User: The target is a GOLD domain-containing protein from Rhabditina: EIADRLSAKRDPIHSSKYWTPDDLAPAVSNLTRVNIPAGRKMNISFVLKSTSPAHFVINRYGNRTYGMSILYSSSQDPSIDTSEMVDWSPFFEYPSMPTVDRMRERAPGPGVYRVVFHNETAWIRSLDVCYRVVFEDDNG

The starting antibody Fv, numbered sequentially along each chain, is: VH: EVQLVESGGGLVQPGGSLRLSCAASGFTISRYRMHWVRQAPGKGLEWVASIIPSLGLTYYADSVKGRFTISADTSKNTAYLQMNSLRAEDTAVYYCAREDDSEYPNGFGYWGQGTLVTVSS VL: DIQMTQSPSSLSASVGDRVTITCRASQSIYNWLAWYQQKPGKAPKLLIYSASTLQSGVPSRFSGSRSGTDFTLTISSLQPEDFATYYCQQSYSGPSLTFGQGTKVEIK

Predicted starting complex, target first:
């Protein structure tokens, strides 16, 4: 079963100002790109409808160290207030890897998964992150 | 339901101080960016300050930097604006606002009623 | 600071008119733009965020669009309750938010 992917209200393609044209790796071409301004964060919500066992998988790449956390709620409403959600994957600063970094965790169940990319402590530099979220059904 | 209530406005002399409060209900302020926005009589909106309570990060407009301090007391679910060295140009209605957080970019979906600050001799 | 140049500063219109208000950012802000409506004596009300996304409860006659650094608020058929002042706001810079100077929409 395929989890519904909500449309992100983000700038879809970063300009050459943030990325040079020849910085693209083959794996990042399949990822959604976002720019997180200085002093900002960005969240993207995903809904898992299936009750079958699944894994939450995120492929991600940052052009420098990036902060990420994931919130969860069993609600099916993707606009659920953040204050009603719980920390599922707590905040951590991840290194910029030379390849796409893959995180795979057992999903706690159906509901809303809110990925948050953090750049709040930056004064001047924006942060570029590429990501793709998939729910992998254990039963194929 | 989400509600923001400002208090603490009033008449003050130049050079004086005043502390505004923004009591929040229906949500936990520690999870949201909170803002103060002011509007001088007959003028437009001017952003004043922001706080991210969970991170203790604060930001200020250049016009108030060094004179105003934004803070939050999460145990009271209340944001504050301490205004020192007040000037006549600080006369305005001061609004408290919550930046929505269900998706980004977003806007200020909830505002208080405003509290009037008058700086006059 | 990112400056937001809003135009016109005021306009007169009749019920049923199509109204267009523009904001120009002094640099790229992508879709980090919101539109607010304010009536006299009231707090501002969010109409549009992310440049073009309609806030819940806002009538569909309101719409927003972006072309580069130019942003447009359109009211397709002006209603009596739409006479108000409208503000754009950039939030691209987390340390320094900026409002446009406002556009007052008056009854002709």
């Amino acid at each position: 079963e395929i989890a519904d992917r909500l449309s992100a209200k983000r700038d879809p393609i970063h300009s050459s100002k943030y990325w040079t044209p020849d910085d693209l790796a083959p794996a990042v071409s399949n990822l959604t790109r976002v720019n997180i301004p200085a002093g900002r964060k960005m969240n993207i919500s995903f809904v898992l409808k299936s009750t079958s066992p699944a894994h939450f998988v995120i492929n991600r790449y940052g052009n420098r160290t990036y902060g990420m956390s994931i919130l969860y709620s069993s609600s099916q409403d993707p606009s659920i207030d953040t204050s009603e959600m719980v920390d599922w994957s707590p905040f951590f600063e991840y290194p910029s890897m030379p390849t796409v970094d893959r995180m795979r965790e057992r999903a706690p169940g159906p509901g809303v998964y809110r990925v948050v990319f953090h750049n709040e402590t930056a004064w001047i530099r924006s942060l570029d992150v590429c990501y793709r979220v998939v729910f992998e059904d254990d039963n194929g | 339901e989400v509600q923001l209530v400002e208090s603490g406005g009033g008449l003050v002399q130049p050079g004086g101080s005043l502390r505004l409060s923004c009591a929040a209900s229906g949500f936990t302020i520690s999870r949201y960016r909170m803002h103060w926005v002011r509007q001088a009589p007959g003028k437009g909106l001017e952003w004043v300050a922001s706080i991210i309570p969970s991170l203790g990060l604060t930001y200020y407009a250049d016009s108030v930097k060094g004179r105003f301090t934004i803070s939050a007391d999460t145990s009271k679910n209340t944001a504050y604006l301490q205004m020192n060295s007040l000037r006549a140009e600080d006369t305005a209605v001061y609004y408290c606002a919550r930046e929505d957080d269900s998706e980004y970019p977003n806007g200020f979906g909830y505002w208080g009623q405003g509290t009037l600050v008058t700086v006059s001799s | 600071d990112i400056q937001m140049t809003q135009s016109p500063s005021s306009l007169s219109a009749s019920v049923g008119d199509r109204v267009t208000i523009t904001c120009r950012a002094s640099q790229s802000i992508y879709n980090w733009l919101a539109w607010y409506q304010q009536k006299p004596g009231k707090a501002p009300k969010l109409l549009i965020y992310s440049a073009s996304t309609l806030q819940s409860g806002v009538p569909s006659r309101f719409s927003g669009s972006r072309s580069g650094t130019d942003f447009t608020l359109t009211i397709s058929s002006l209603q009596p309750e739409d006479f108000a002042t409208y503000y754009c706001q950039q939030s691209y810079s987390g340390p320094s938010l900026t409002f446009g100077q406002g556009t007052k929409v008056e009854i002709k």

Advisor: None of these binders has been made or tested, so every structure and outcome here is a prediction.

User: H:Tyr104, in the heavy chain's CDR-H3, lies against the target's Lys41, Met42 and Asn43. If it became Glu, would the antibody lose grip?

Advisor: Yes, its predicted grip loosens sharply. No reliable pose emerges. Glutamate probably cannot replace the broad ring covering this strand, even with a lysine nearby. Target residues carry no prefix here; the antibody's take H: or L:.

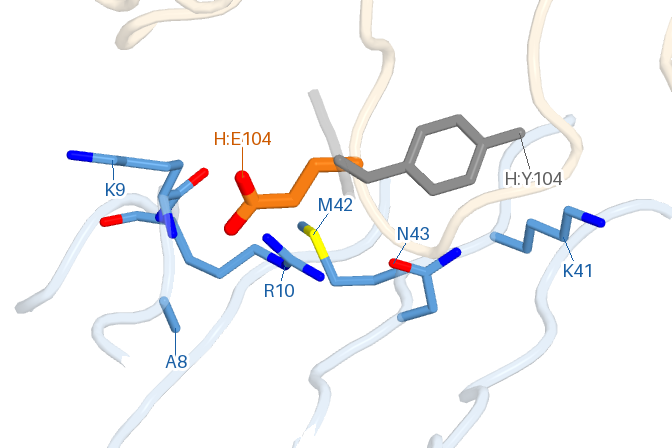
H:Tyr104 to Glu, laid onto the earlier pose near Lys41, Met42 and Asn43, with the old side chain gray, the new one orange and the target blue. Throughout, dashed lines are the polar contacts of just the one model drawn; some don't hold up in repeat predictions, and the text doesn't count them.

User: L:Gly94, in the light chain's CDR-L3, makes a backbone-to-backbone hydrogen bond with Ala38. Should L:Gly94 to Trp be considered a gain-of-binding variant?

Advisor: No, it is predicted to lose binding. The docking becomes uncertain. Glycine allows backbone shapes that other residues resist, and this close approach may need one.

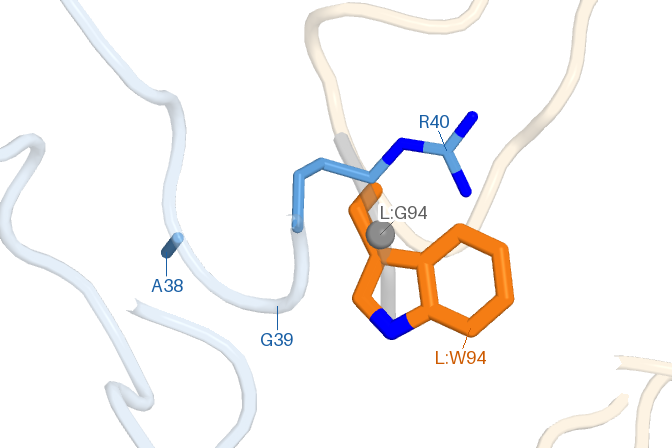
L:Gly94 to Trp, beside Ala38, Gly39 and Arg40.

User: L:Trp32, in CDR-L1, rests against Pro37, Arg40 and Met42. Is binding stronger or weaker with L:Trp32 to Glu?

Advisor: Much weaker, by prediction, with no dependable pose. Proline, methionine and the flat end of arginine all suit an aromatic partner. A possible charge pair with Arg40 seems a poor substitute.

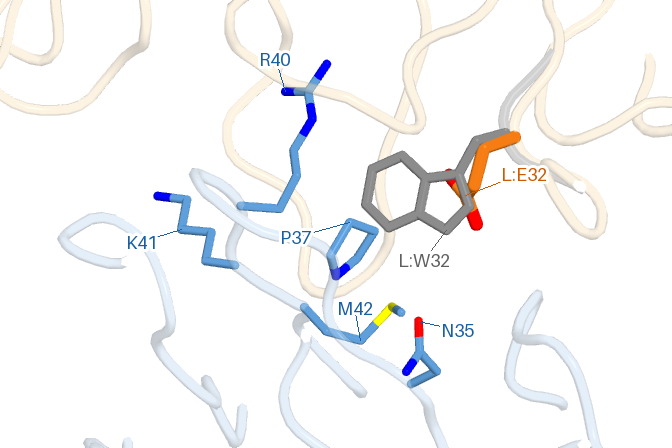
L:Trp32 to Glu, laid onto the earlier pose near Pro37, Arg40 and Met42.

User: H:Arg31, in CDR-H1, leans on Ser83. After H:Arg31 to His, how well does the antibody bind?

Advisor: It is expected to bind far less well, and its placement is unresolved. Histidine is shorter and mostly uncharged, so reach or charge may matter. The starting design remains the best so far.

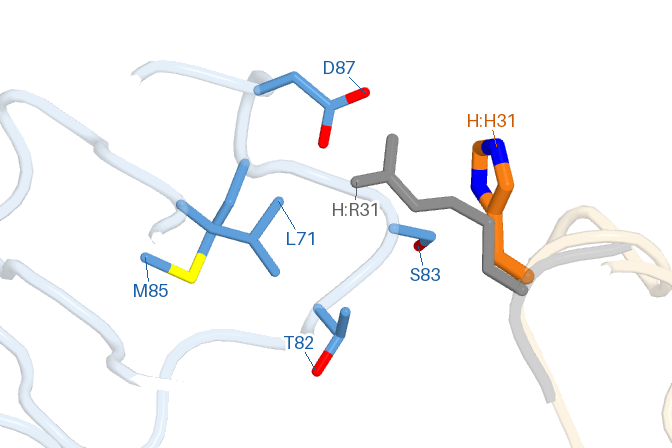
H:Arg31 to His, laid onto the earlier pose near Thr82, Ser83 and Asp87.

User: In CDR-H3, H:Glu103 grazes Asn43 and H:Asn106 has no lasting target contact. What is the verdict on H:Glu103 to Pro with H:Asn106 to Asp: tighter, looser or the same?

Advisor: Tighter in the prediction, making this the best design so far. The backbone of H:Pro103 hydrogen-bonds to Asn43 and Arg114, while H:Asp106 just brushes Arg40. H:Arg31 and H:Tyr32 gain hydrogen bonds to Ser83, and H:Asp101 trades a backbone bond to Asn43 for one to Thr82's backbone. H:Ser102 leaves Ser79, and H:Tyr104 leaves Lys41. Proline may steady the loop and aspartate may suit the positive surroundings, but their contributions cannot be separated.

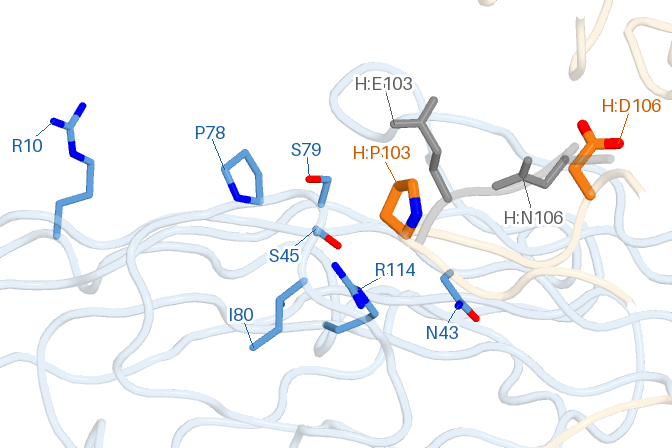
H:Glu103 to Pro and H:Asn106 to Asp, with Asn43, Ser79 and Arg114.

User: H:Arg33 hydrogen-bonds to Gly39's backbone, close to the like-charged Arg40, and H:Pro103 has those new backbone bonds. Is H:Arg33 to Ala with H:Pro103 to Tyr beneficial, detrimental or neutral?

Advisor: Strongly detrimental, as modelled, leaving no trustworthy pose. Alanine removes a possible repulsion but also the bond to Gly39, while tyrosine swaps proline's restraint for bulk. Either could be responsible.

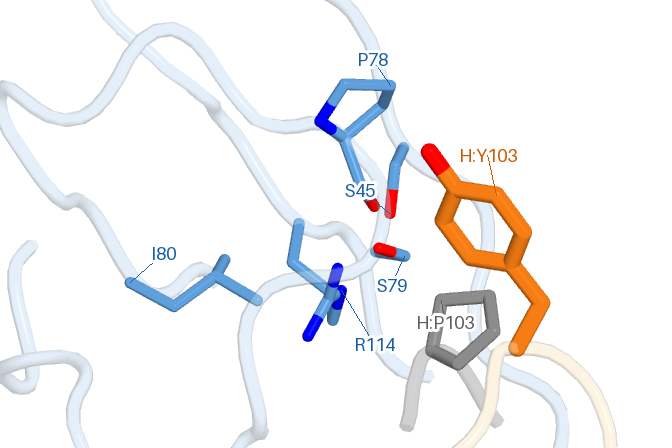
H:Pro103 to Tyr, laid onto the earlier pose near Ser79, Ile80 and Arg114.

User: L:Gly94 still has its backbone bond to Ala38. Would L:Gly94 to Ile cost the antibody grip?

Advisor: Yes, its computed grip is much looser, and no convincing complex forms. Branched isoleucine restricts the backbone, which fits the idea that this turn needs glycine's freedom.

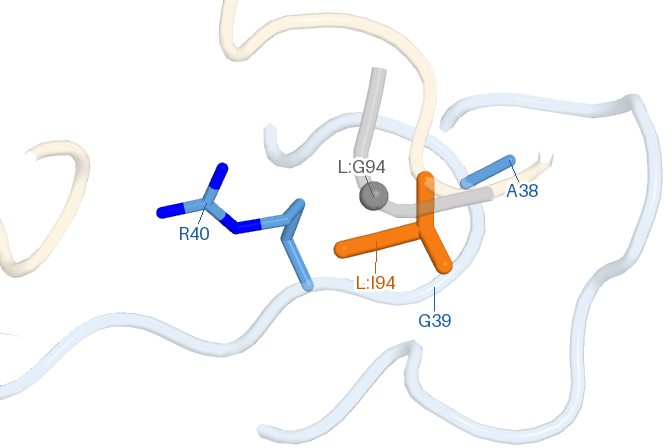
L:Gly94 to Ile, beside Ala38, Gly39 and Arg40.

User: H:Tyr59, in CDR-H2, hydrogen-bonds to Glu120's backbone and sits against Trp123. Does H:Tyr59 to Phe count as a gain of binding?

Advisor: No, predicted binding drops. Phenylalanine keeps the Trp123 contact but loses the hydrogen bond. Since only the hydroxyl is removed, that bond probably accounts for the difference.

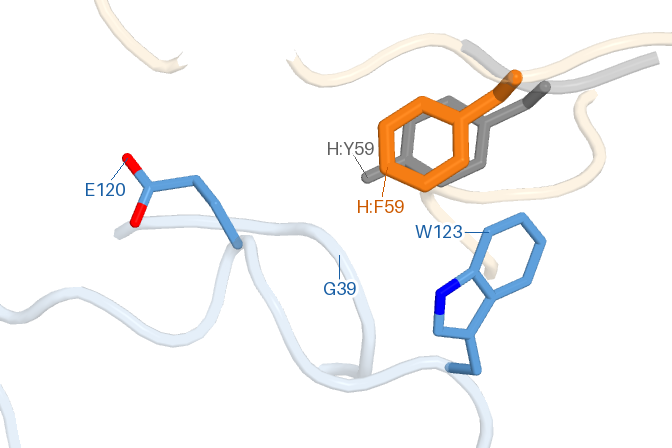
H:Tyr59 to Phe, with Gly39, Glu120 and Trp123.

User: H:Pro105, in CDR-H3, lies against Lys41. Which word fits H:Pro105 to Asp, stronger or weaker?

Advisor: Weaker, by a wide predicted margin. The antibody finds no clear position on the target. Proline's compact ring and fixed backbone may matter more than an opposite charge near Lys41.

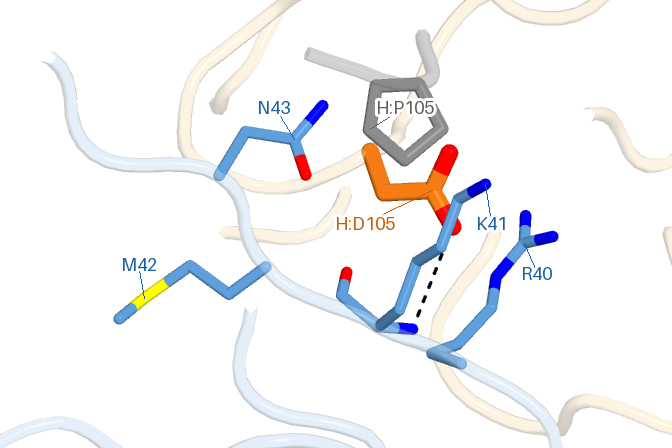
H:Pro105 to Asp, near Arg40, Lys41, Met42 and Asn43.

User: H:Tyr32 nestles against Asp81 and Ser83 and hydrogen-bonds to both, while H:Pro105 still meets Lys41. How well does the antibody bind after H:Tyr32 to His with H:Pro105 to Trp?

Advisor: Far less well, the prediction suggests. H:Trp105 spreads over Lys41, Met42, Asn43 and Val116 and makes a backbone bond to Arg40, but H:His32 scarcely reaches its partners. H:Arg31 leaves Ser83 for Met85 and Asp87. H:Asp101 loses its salt bridge to Lys41 and nears the like-charged Asp81. The disrupted polar network probably outweighs the added packing, though neither mutation can be blamed alone.

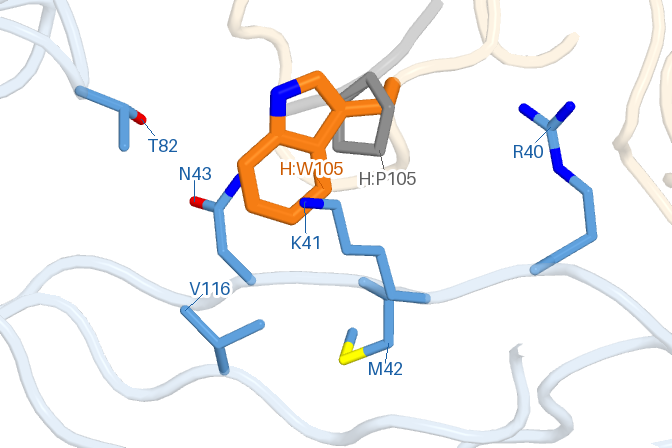
H:Pro105 to Trp, with Arg40, Lys41, Met42, Asn43 and Val116.

User: H:Arg31 touches Ser83 and hydrogen-bonds to its backbone. Is H:Arg31 to Lys tighter, looser or the same?

Advisor: Tighter, as computed, and it becomes the best design so far. Lysine stays against Ser83 without the hydrogen bond, so the contacts don't explain the gain. Taken with the histidine variant, this suggests a preference for a long, flexible, positive side chain.

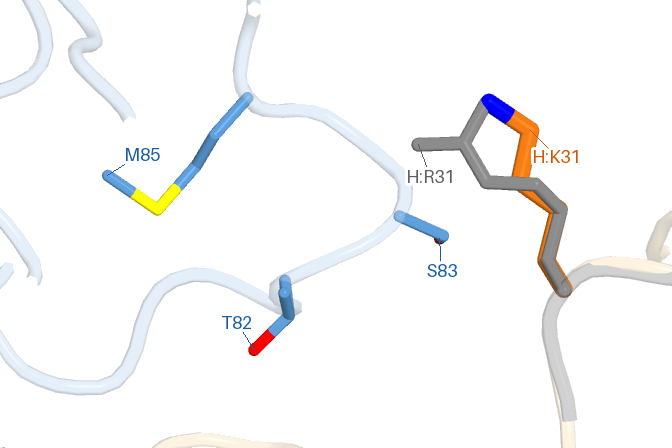
H:Arg31 to Lys, with Thr82, Ser83 and Met85.

User: L:Gly94 continues to pair with Ala38's backbone. Which label suits L:Gly94 to Ala: beneficial, detrimental or neutral?

Advisor: Detrimental, with a large predicted loss. Alanine touches Gly39 but gives up the Ala38 bond, and H:Pro103 loses its contacts with Ser79 and Arg114. A methyl group, like isoleucine and tryptophan, is poorly tolerated, so the likely problem is having any side chain here.

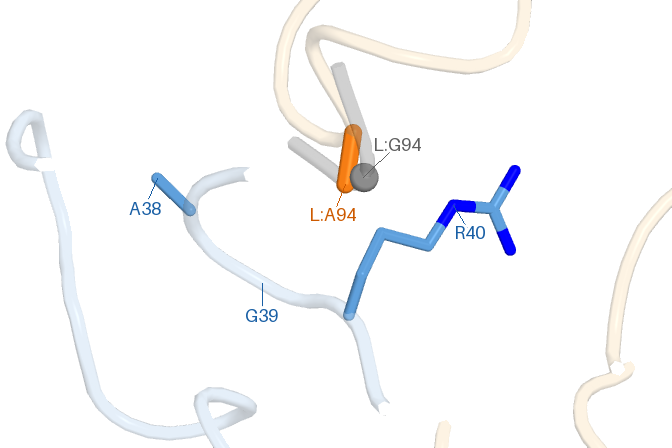
L:Gly94 to Ala, beside Ala38, Gly39 and Arg40.

User: H:Thr58, in CDR-H2, only skims Trp123. Would the antibody lose grip with H:Thr58 to Gly?

Advisor: Yes, its modelled grip loosens greatly. Glycine makes no stable target contact. H:Leu57 comes away from Glu120, and CDR-H3 loses backbone bonds to Thr82 and Arg114 while gaining contacts with Asn43. Threonine favors strand structure, so it may be holding its neighbors in place.

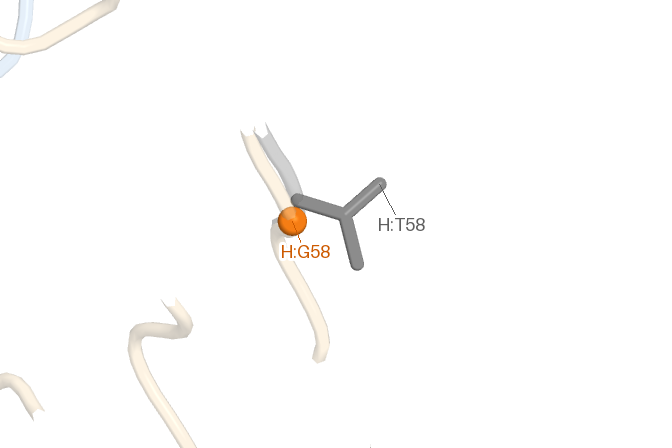
H:Thr58 to Gly, with no target residue close enough to be drawn.

User: L:Ser91, in CDR-L3, is in light contact with Arg40. Is L:Ser91 to Lys a gain-of-binding variant?

Advisor: No, it is expected to lose binding heavily, and the pose is uncertain. A long, positive side chain could both crowd and repel Arg40.

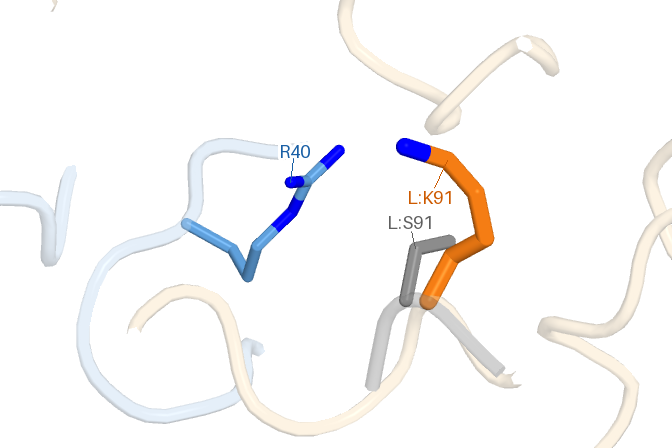
L:Ser91 to Lys, laid onto the earlier pose beside Arg40.

User: H:Ser102, in CDR-H3, sits against Asp81. Does H:Ser102 to Gly make binding stronger or weaker?

Advisor: Stronger in the prediction, so this is now the best design so far. The glycine backbone hydrogen-bonds to Asn43, Thr82 and Arg114, while H:Pro103 gives up its own bonds to Asn43 and Arg114. H:Arg98 regains the salt bridge to Asp81 that it had at the start, and H:Pro105 replaces H:Tyr104 against Asn43. Removing the side chain probably lets the loop turn its backbone toward these polar groups.

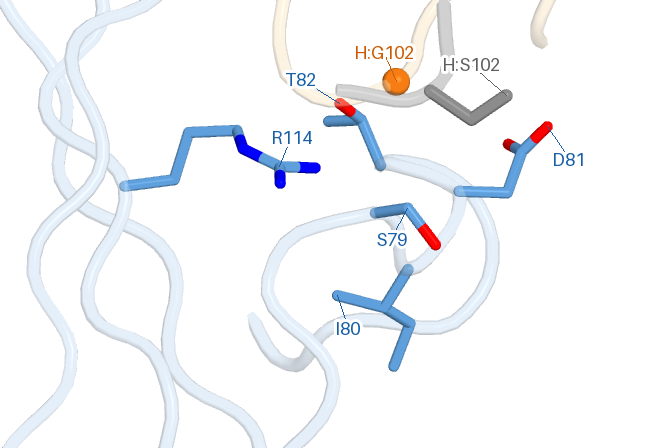
H:Ser102 to Gly, with the old binder laid onto the new pose near Asp81, Thr82 and Arg114.

User: H:Asp100, in CDR-H3, has no persistent target contact, and L:Tyr30, in CDR-L1, grazes Asn35. After H:Asp100 to Thr with L:Tyr30 to Gly, how well does the antibody bind?

Advisor: Much less well, by prediction, with no credible pose. The old contacts are too sparse to explain this. Either residue might support its loop's shape, but the pair cannot show which.

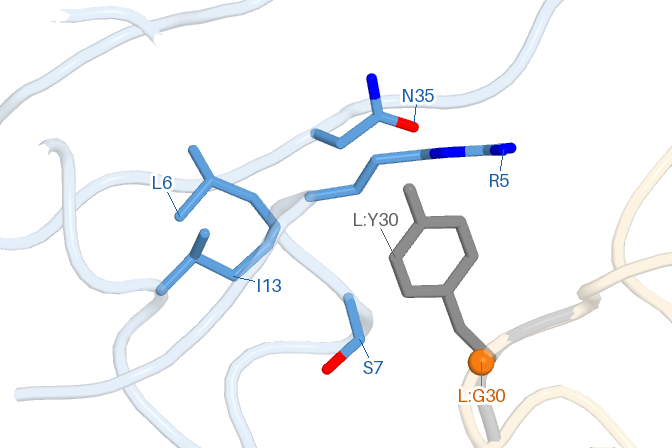
L:Tyr30 to Gly, laid onto the earlier pose near Leu6, Ile13 and Asn35.

User: H:Gly109, at the base of CDR-H3, has no regular contact with the target. What is the verdict on H:Gly109 to Asp: tighter, looser or the same?

Advisor: Far looser, as modelled. Aspartate doesn't engage the target either, but the pose shifts. H:Lys31 loses Ser83, and H:Tyr32 loses its hydrogen bond to Asp81. A charged side chain at the loop's base may disturb how the heavy-chain loops sit together.

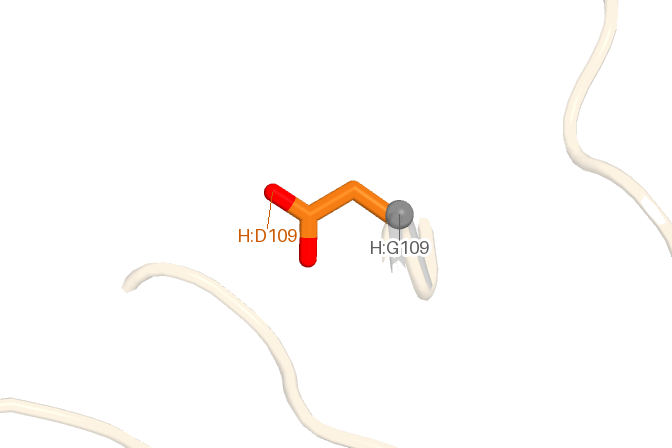
H:Gly109 to Asp, with the old binder laid onto the new pose and no target residue close enough to be drawn.

User: Which design is best overall?

Advisor: The one carrying H:Arg31 to Lys, H:Ser102 to Gly, H:Glu103 to Pro and H:Asn106 to Asp. It is predicted to bind far better than the start, with a confidently modelled interface: VH: EVQLVESGGGLVQPGGSLRLSCAASGFTISKYRMHWVRQAPGKGLEWVASIIPSLGLTYYADSVKGRFTISADTSKNTAYLQMNSLRAEDTAVYYCAREDDGPYPDGFGYWGQGTLVTVSS VL: DIQMTQSPSSLSASVGDRVTITCRASQSIYNWLAWYQQKPGKAPKLLIYSASTLQSGVPSRFSGSRSGTDFTLTISSLQPEDFATYYCQQSYSGPSLTFGQGTKVEIK

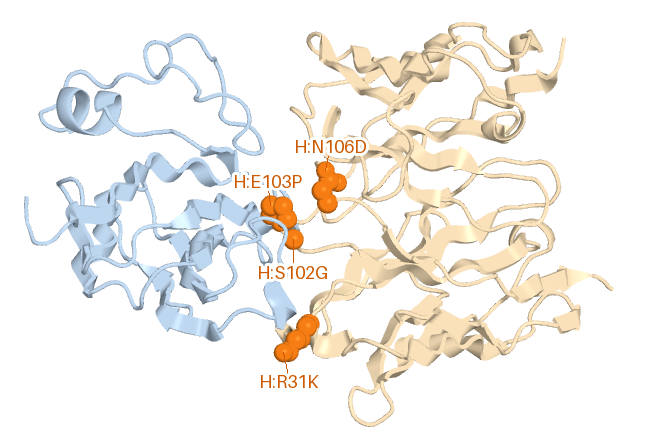
The whole final complex, with the target pale blue, the binder pale orange and the side chains that differ from the start as orange spheres.

User: What does this target want from a binder?

Advisor: Along the target's stretch from Pro37 to Asn43, the predictions favor an aromatic ring at L:32, glycine at L:94 for the backbone bond to Ala38, and a small residue at L:91. Acidic H:Glu99 and H:Asp101 pair with Arg40 and Lys41, and H:Arg33 bonds to Gly39. Glycine at H:102 offers its backbone to Asn43, Thr82 and Arg114, with prolines at H:103 and H:105 probably shaping the loop. H:Tyr104 matters in the starting design, though its contacts fade as the loop rearranges.

Around Asp81 and Ser83, they favor lysine at H:31, tyrosine's hydrogen bonds at H:32 and the salt bridge from H:Arg98. Around Glu120, H:Ile52, H:Leu55 and H:Leu57 supply nonpolar packing, and H:59 does better with tyrosine's hydroxyl.

They disfavor replacing the rings at L:32, H:104 or H:105 with acids, despite the positive target residues nearby. They also count against lysine at L:91, any side chain tried at L:94, and treating H:Thr58 or H:Gly109 as free to change because they have little or no contact with the target.